Substitutions in a minibinder against an ArsR family regulator

A phenylalanine near the start of the target chain offered its aromatic ring to the binder, within a largely nonpolar site of helices and loops. The target was an ArsR family transcriptional regulator from Bacillales, and the binder had 71 residues. All structures and binding changes described here were computed, not measured in a laboratory.

Target sequence: MKIPYHPPIESVSFTKVLQALSEPNRVKIIRCLDESGENNCTTYTLRLMLPKSTVSHHIKVLREAGLIQAKIVGKEHFYSLRREEINEKFPGLLDTVIGIEEEDI

Starting binder, the first lead: SKAAAQARPLFEMPLSFLRGSPQKQRDMKEEYDRVMAEEEAAGSGKSGLQIFMKIARRFIAVVERREAAQQ

Structure prediction before any mutation:
């Protein structure tokens, strides 16, 4: 059983977070996690109509930027926002990104 | 515009998010000002997210060019 890497919050940089959020599908994933809490990769494949490998890539970028964390239940990987840590380090960032109109994605 | 107002907090707050790098703070403000002027002049009607992504991508490109030049 592997725990996917995510950086300690102290090492999370705004530039890397901004880069991770500069792609529309990654913003859609963030909004999905905000709406429903924990989700697995299949949820995004169906909702975004993207290949599983493409969704997996987006998840990796978000995780390595420090925006999301993983939890392993059995053999499934579930993802959630690192909301408390990100809100403390970058106040207002997540709320602003989530609040932008959906049709703009 | 409404879209610009929605995006503004992300770019008016970056100074605190970039406090370890005065150069990146200047770069962010410069790209923010440039994109806002471009969108106003064009009357393009871009959404807040489209404006956010435009500013973000330009800022990142500036940072990457500067870092490459320092090598």

1. Changing leucine 10 to valine, in binder helix 1, likely disfavored complex formation by a wide margin. Leucine had rested against target Thr96 and Val97, whereas the variant could not be placed reliably. The shorter valine, branched near the backbone, may have reached poorly and suited the helix less.

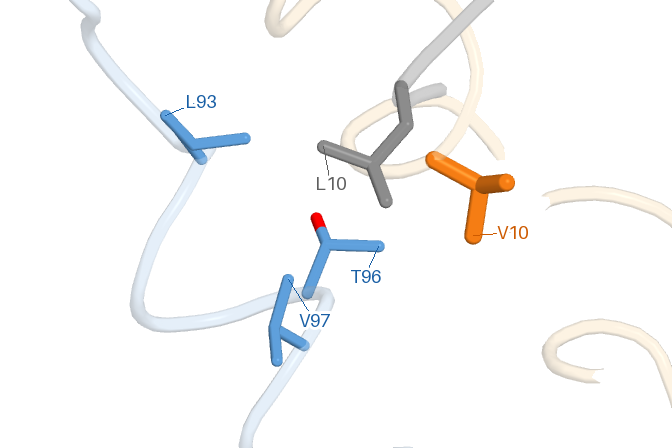
Leucine 10 (gray) to valine (orange), overlaid on the earlier pose, with target Leu93, Thr96 and Val97 in blue. Each close-up shows one of several predicted models, with close polar atoms joined by dashes; the discussion ignores those that don't recur across predictions.

2. Applied to the current lead, methionine 53 to leucine in helix 3 favored predicted binding and was carried forward. Leucine kept contact with target Ser22, Glu23 and Pro24 but gave up Val27. Elsewhere, binder Lys2 reached target Ile105, and binder Ser47 hydrogen-bonded to the backbone of target Glu102. A less flexible side chain may have settled more easily here.

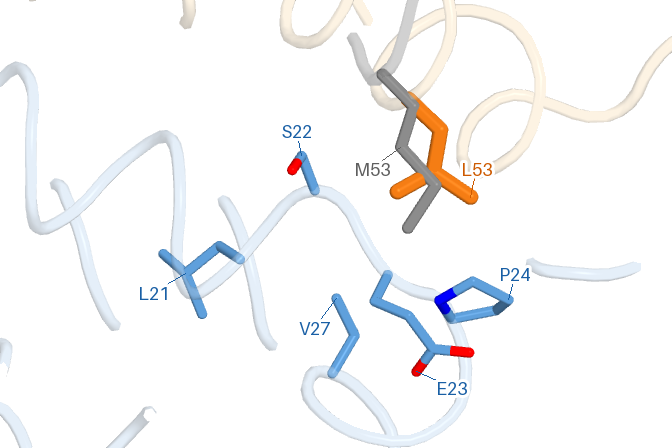
Methionine 53 to leucine, with target Ser22, Glu23, Pro24 and Val27.

3. When arginine 34 to glutamate in helix 2 and lysine 46 to leucine in a loop were introduced together, modelled binding held steady. Position 34 made no lasting target contact in either form, and position 46 lost only a glancing touch on target Asp104. Neither substitution was kept.

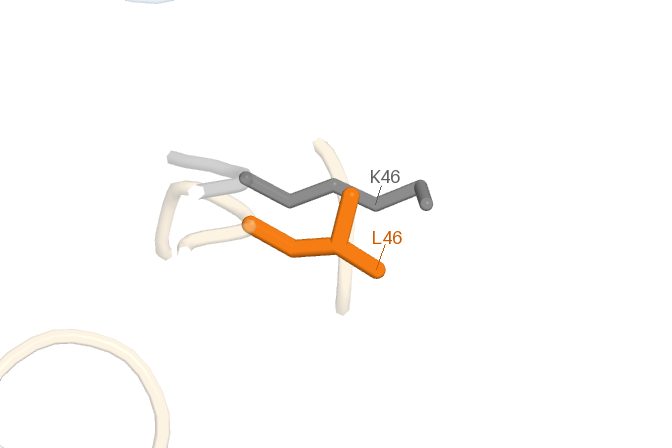
Lysine 46 to leucine, with no target residue near enough to draw.

4. Changing leucine 10 to glutamate likely disfavored complex formation strongly. In the current lead, leucine lay against target Thr96 and Ile100, but glutamate left the binder without a dependable pose. Together with the valine result, this suggested a need for both nonpolar character and sufficient reach.

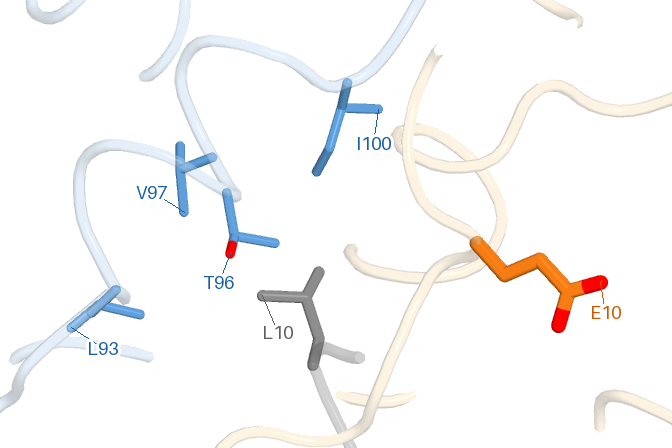
Leucine 10 to glutamate, overlaid on the earlier pose, with target Thr96, Val97 and Ile100.

5. Applied to the current lead, glutamate 64 to aspartate in helix 3 was predicted to be binding-neutral and was not adopted. Glutamate had only grazed target Gln19, so little was apparently lost when the shorter acid fell out of contact.

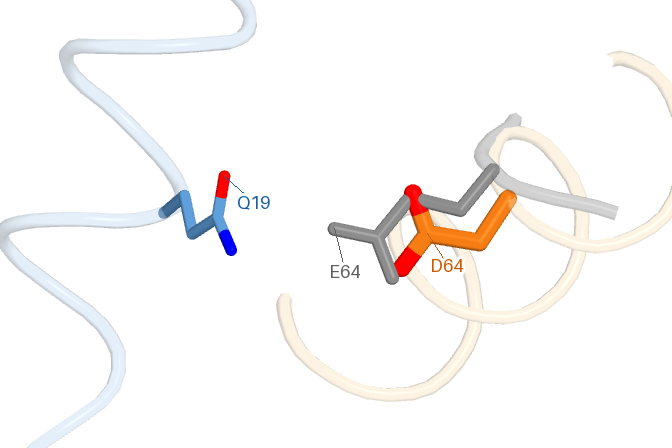
Glutamate 64 to aspartate, with target Gln19.

6. When proline 14 to serine was introduced into helix 1, predicted binding improved, and this variant became the current lead. Both residues sat against target Phe14. Binder Ser47 shifted from target Glu102 to Asp104, and binder Lys2 left target Ile105. These contacts did not explain the gain, though removing proline may have relaxed the helix.

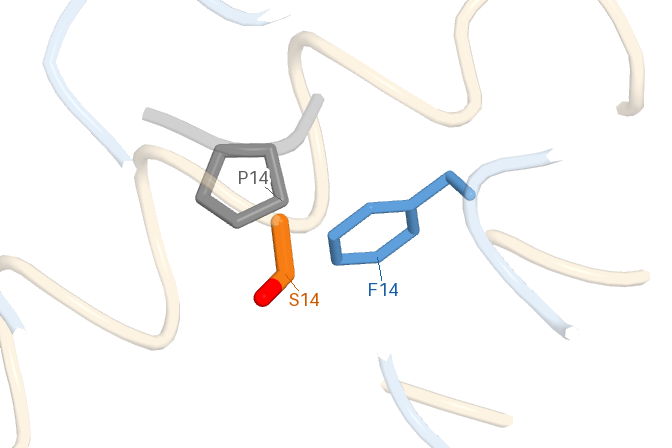
Binder proline 14 to serine, with target Phe14.

7. Changing leucine 18 to methionine, in a binder loop, likely left complex formation unaffected. Both side chains leaned on target Phe14, consistent with one sizeable nonpolar residue standing in for another. The current lead kept leucine.

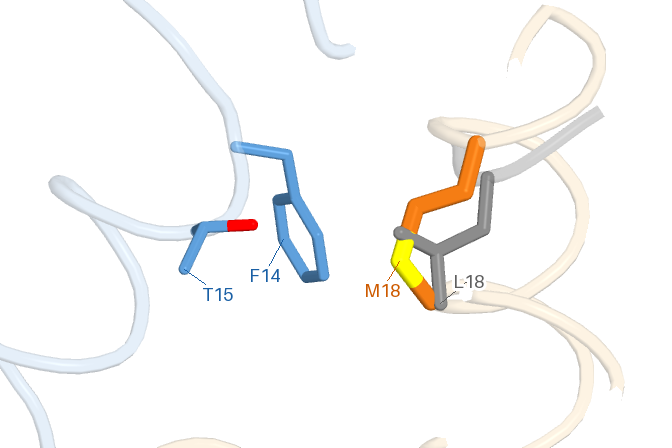
Binder leucine 18 to methionine, with target Phe14 and Thr15.

8. Applied to the current lead, serine 21 to aspartate was neutral for computed binding and was set aside. Neither residue at this loop position engaged the target consistently, so the added charge presumably had little to act on.

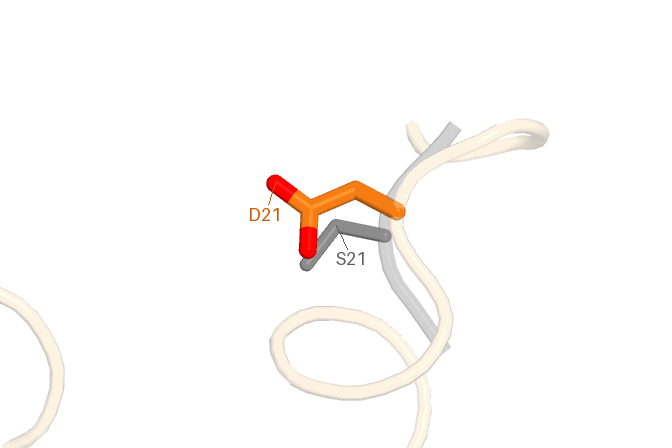
Serine 21 to aspartate, with no target residue within drawing range.

9. When leucine 18 to serine was introduced into the binder, predicted binding declined sharply. Packing against target Phe14 dwindled to a faint touch, although binder Leu53 and Ile60 picked up target Pro24 and Thr15, respectively. Since methionine had been tolerated, the ring probably needed nonpolar cover that a small, polar serine could not supply.

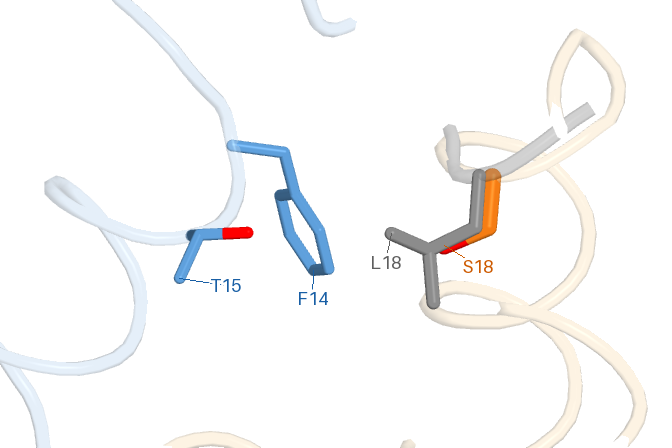
Binder leucine 18 to serine, with target Phe14 and Thr15.

10. Changing methionine 13 to tryptophan, in helix 1, likely disfavored complex formation heavily. Methionine had lain along target Gly92, Leu93 and Thr96. Tryptophan exchanged Gly92 for Phe14 and hydrogen-bonded to Thr96, but binder Leu10 lost target Thr96 and binder Ser47 lost target Asp104. The bulky ring may have displaced the surrounding interface.

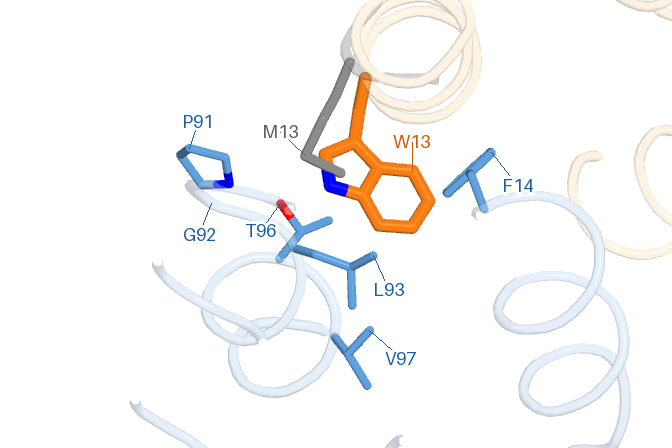
Methionine 13 to tryptophan, with target Phe14, Gly92, Leu93 and Thr96.

11. Applied to the current lead, serine 14 to tyrosine greatly disfavored predicted binding. Serine had fitted against target Phe14, while tyrosine yielded no trustworthy arrangement of the complex. A space that accepted proline and serine was probably too tight for an aromatic ring.

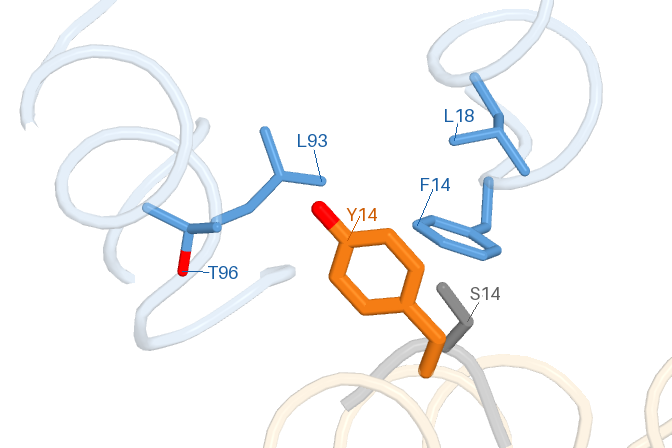
Binder serine 14 to tyrosine, with target Phe14, Leu18, Leu93 and Thr96.

12. When methionine 13 to tyrosine was introduced, modelled binding declined steeply. Tyrosine lost target Leu93 and merely brushed Gly92 and Thr96. Binder Phe17 also left target Leu93, and binder Ile60 left target Leu18. As with tryptophan, a rigid ring seemed unable to follow the surface as flexible methionine had.

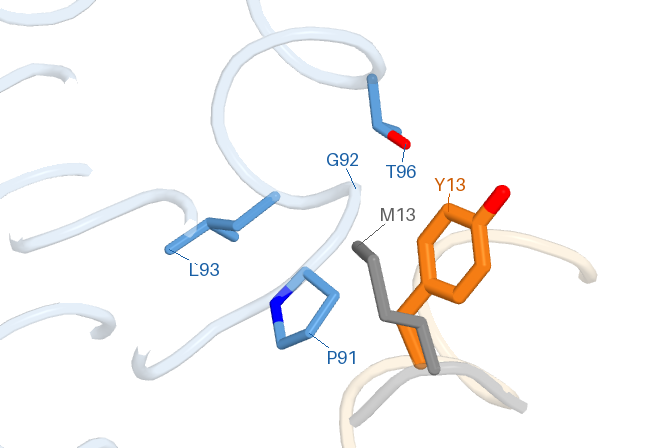
Methionine 13 to tyrosine, with target Gly92, Leu93 and Thr96.

13. Changing phenylalanine 17 to histidine in helix 1, together with phenylalanine 52 to glutamine in helix 3, likely disfavored complex formation. Histidine retained target Phe14, Phe90 and Pro91 and hydrogen-bonded to the Pro91 backbone, but lost Leu93. Position 52 moved from target Leu18 to Ile100. Reduced nonpolar packing was a plausible cause, though neither substitution could be blamed separately.

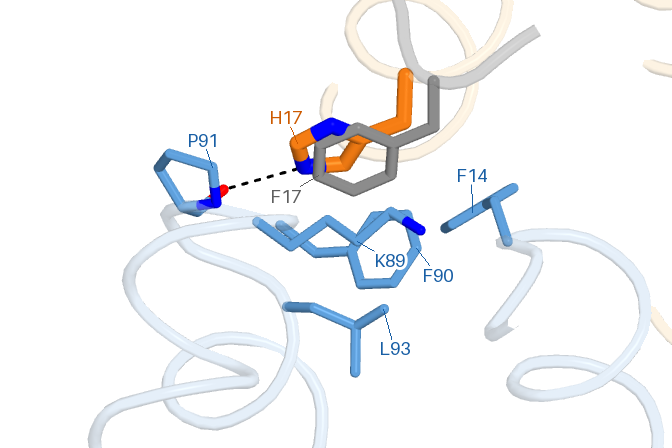
Phenylalanine 17 to histidine, with target Phe14, Phe90, Pro91 and Leu93.

14. Applied to the current lead, phenylalanine 17 to isoleucine strongly disfavored computed binding. Isoleucine still met target Phe14, Phe90 and Leu93 but missed Pro91, and binder Arg57 lost its hydrogen bond to the backbone of target Ser22. Nonpolar character alone seemed insufficient in this aromatic patch, where a broad, flat ring probably fitted better.

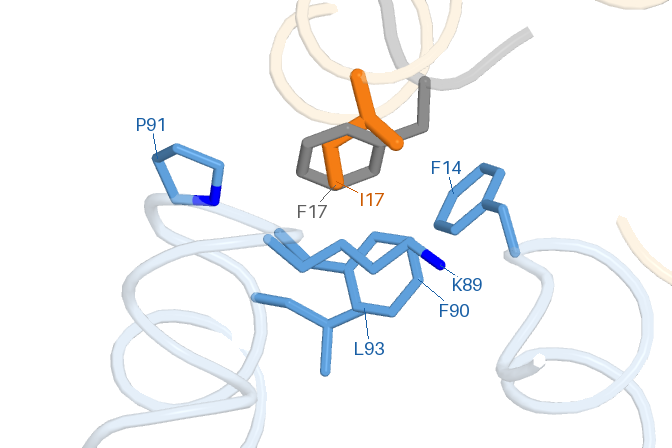
Phenylalanine 17 to isoleucine, with target Phe14, Phe90, Pro91 and Leu93.

15. When leucine 18 to methionine in the loop and leucine 49 to phenylalanine in helix 3 were introduced together, predicted binding improved greatly, and both were carried forward. Position 18 stayed on target Phe14. Where Leu49 had touched only target Ile100, Phe49 also reached Val27, Asp104 and Ile105. Binder Lys24 and Gln50 gained hydrogen bonds to target Thr15 and the Ile105 backbone, respectively, while binder Leu10 left target Thr96. Because Met18 alone had been neutral, the larger ring probably drove the gain, though cooperation remained possible.

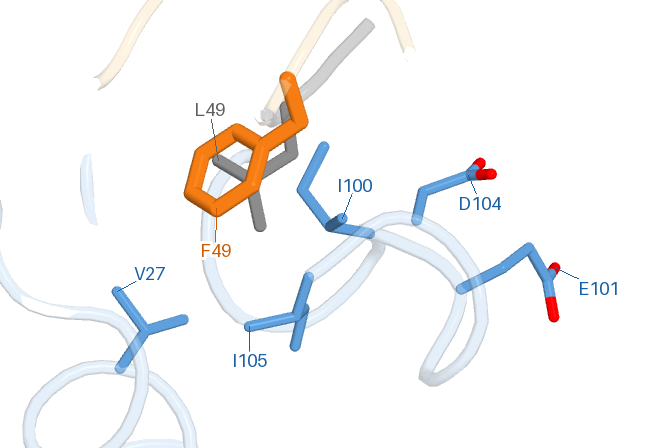
Leucine 49 to phenylalanine, with target Val27, Ile100, Asp104 and Ile105.

16. Changing glutamine 50 to isoleucine, in helix 3, likely left complex formation unaffected. Isoleucine still touched target Ile105 but gave up Asp104 and the hydrogen bond to the Ile105 backbone, suggesting that these were dispensable. The current lead kept glutamine.

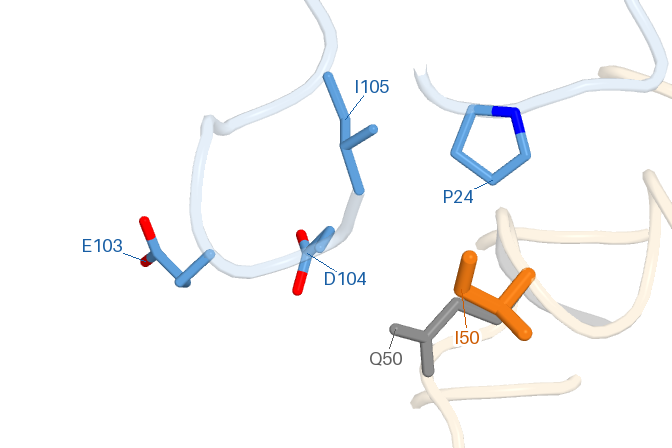
Glutamine 50 to isoleucine, with target Asp104 and Ile105.

17. Applied to the current lead, phenylalanine 49 to tyrosine disfavored predicted binding. Tyrosine held target Ile100 and Ile105 but lost Val27 and Asp104, and binder Ile60 slipped off target Thr15. The added hydroxyl may have been hard to bury in this mostly nonpolar recess.

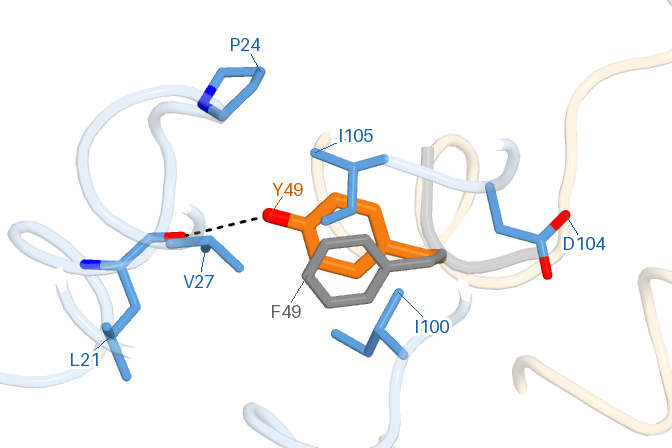
Phenylalanine 49 to tyrosine, with target Val27, Ile100, Asp104 and Ile105.

18. When phenylalanine 52 to methionine was introduced, modelled binding held steady, and the current lead was unchanged. Methionine did not maintain the ring's contact with target Leu18. That contact was perhaps redundant, since binder Ala56, Phe59 and Ile60 also covered this residue.

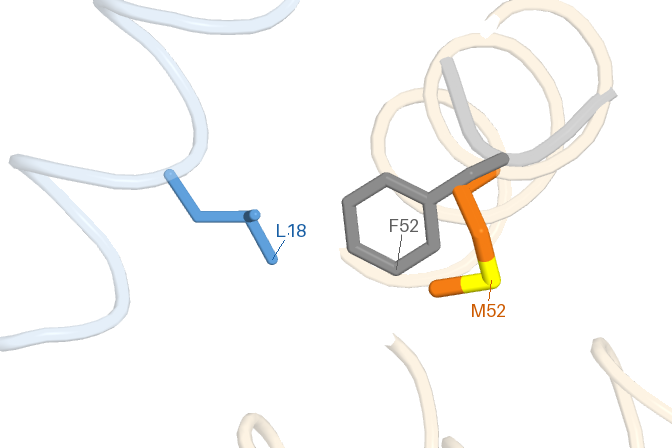
Phenylalanine 52 to methionine, with target Leu18.

The best design was variant 15, predicted to bind far better than the start. It carried proline 14 to serine, leucine 18 to methionine, leucine 49 to phenylalanine and methionine 53 to leucine.

Final binder: SKAAAQARPLFEMSLSFMRGSPQKQRDMKEEYDRVMAEEEAAGSGKSGFQIFLKIARRFIAVVERREAAQQ

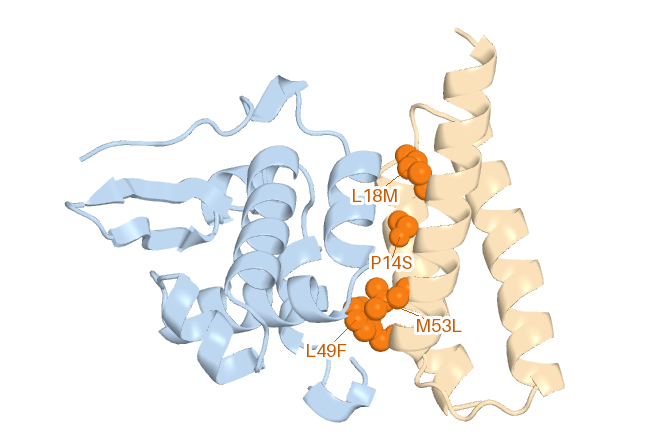
The whole final complex, with the target pale blue, the binder pale orange and side chains that differ from the start as orange spheres.

The predictions favored closely fitted nonpolar packing in two regions. Around target Phe14 and the stretch from Phe90 to Thr96, they preferred a flexible methionine at binder position 13, a small serine at 14, phenylalanine at 17, and leucine or methionine at 18. Leucine was also preferred at 10, although it had no steady contact in the final complex. Along binder helix 3, they favored phenylalanine at 49 against target Val27, Ile100 and Ile105, and leucine at 53 beside target Ser22 and Pro24.

Substitutions at binder positions 21, 34, 46, 50 and 64 mattered little, as did methionine at 52. The predictions weighed against valine or glutamate at 10, large rings at 13 or 14, isoleucine at 17, polar residues at 17 and 52 together, serine at 18 and tyrosine at 49. A new hydrogen bond did not appear to make up for disturbed packing.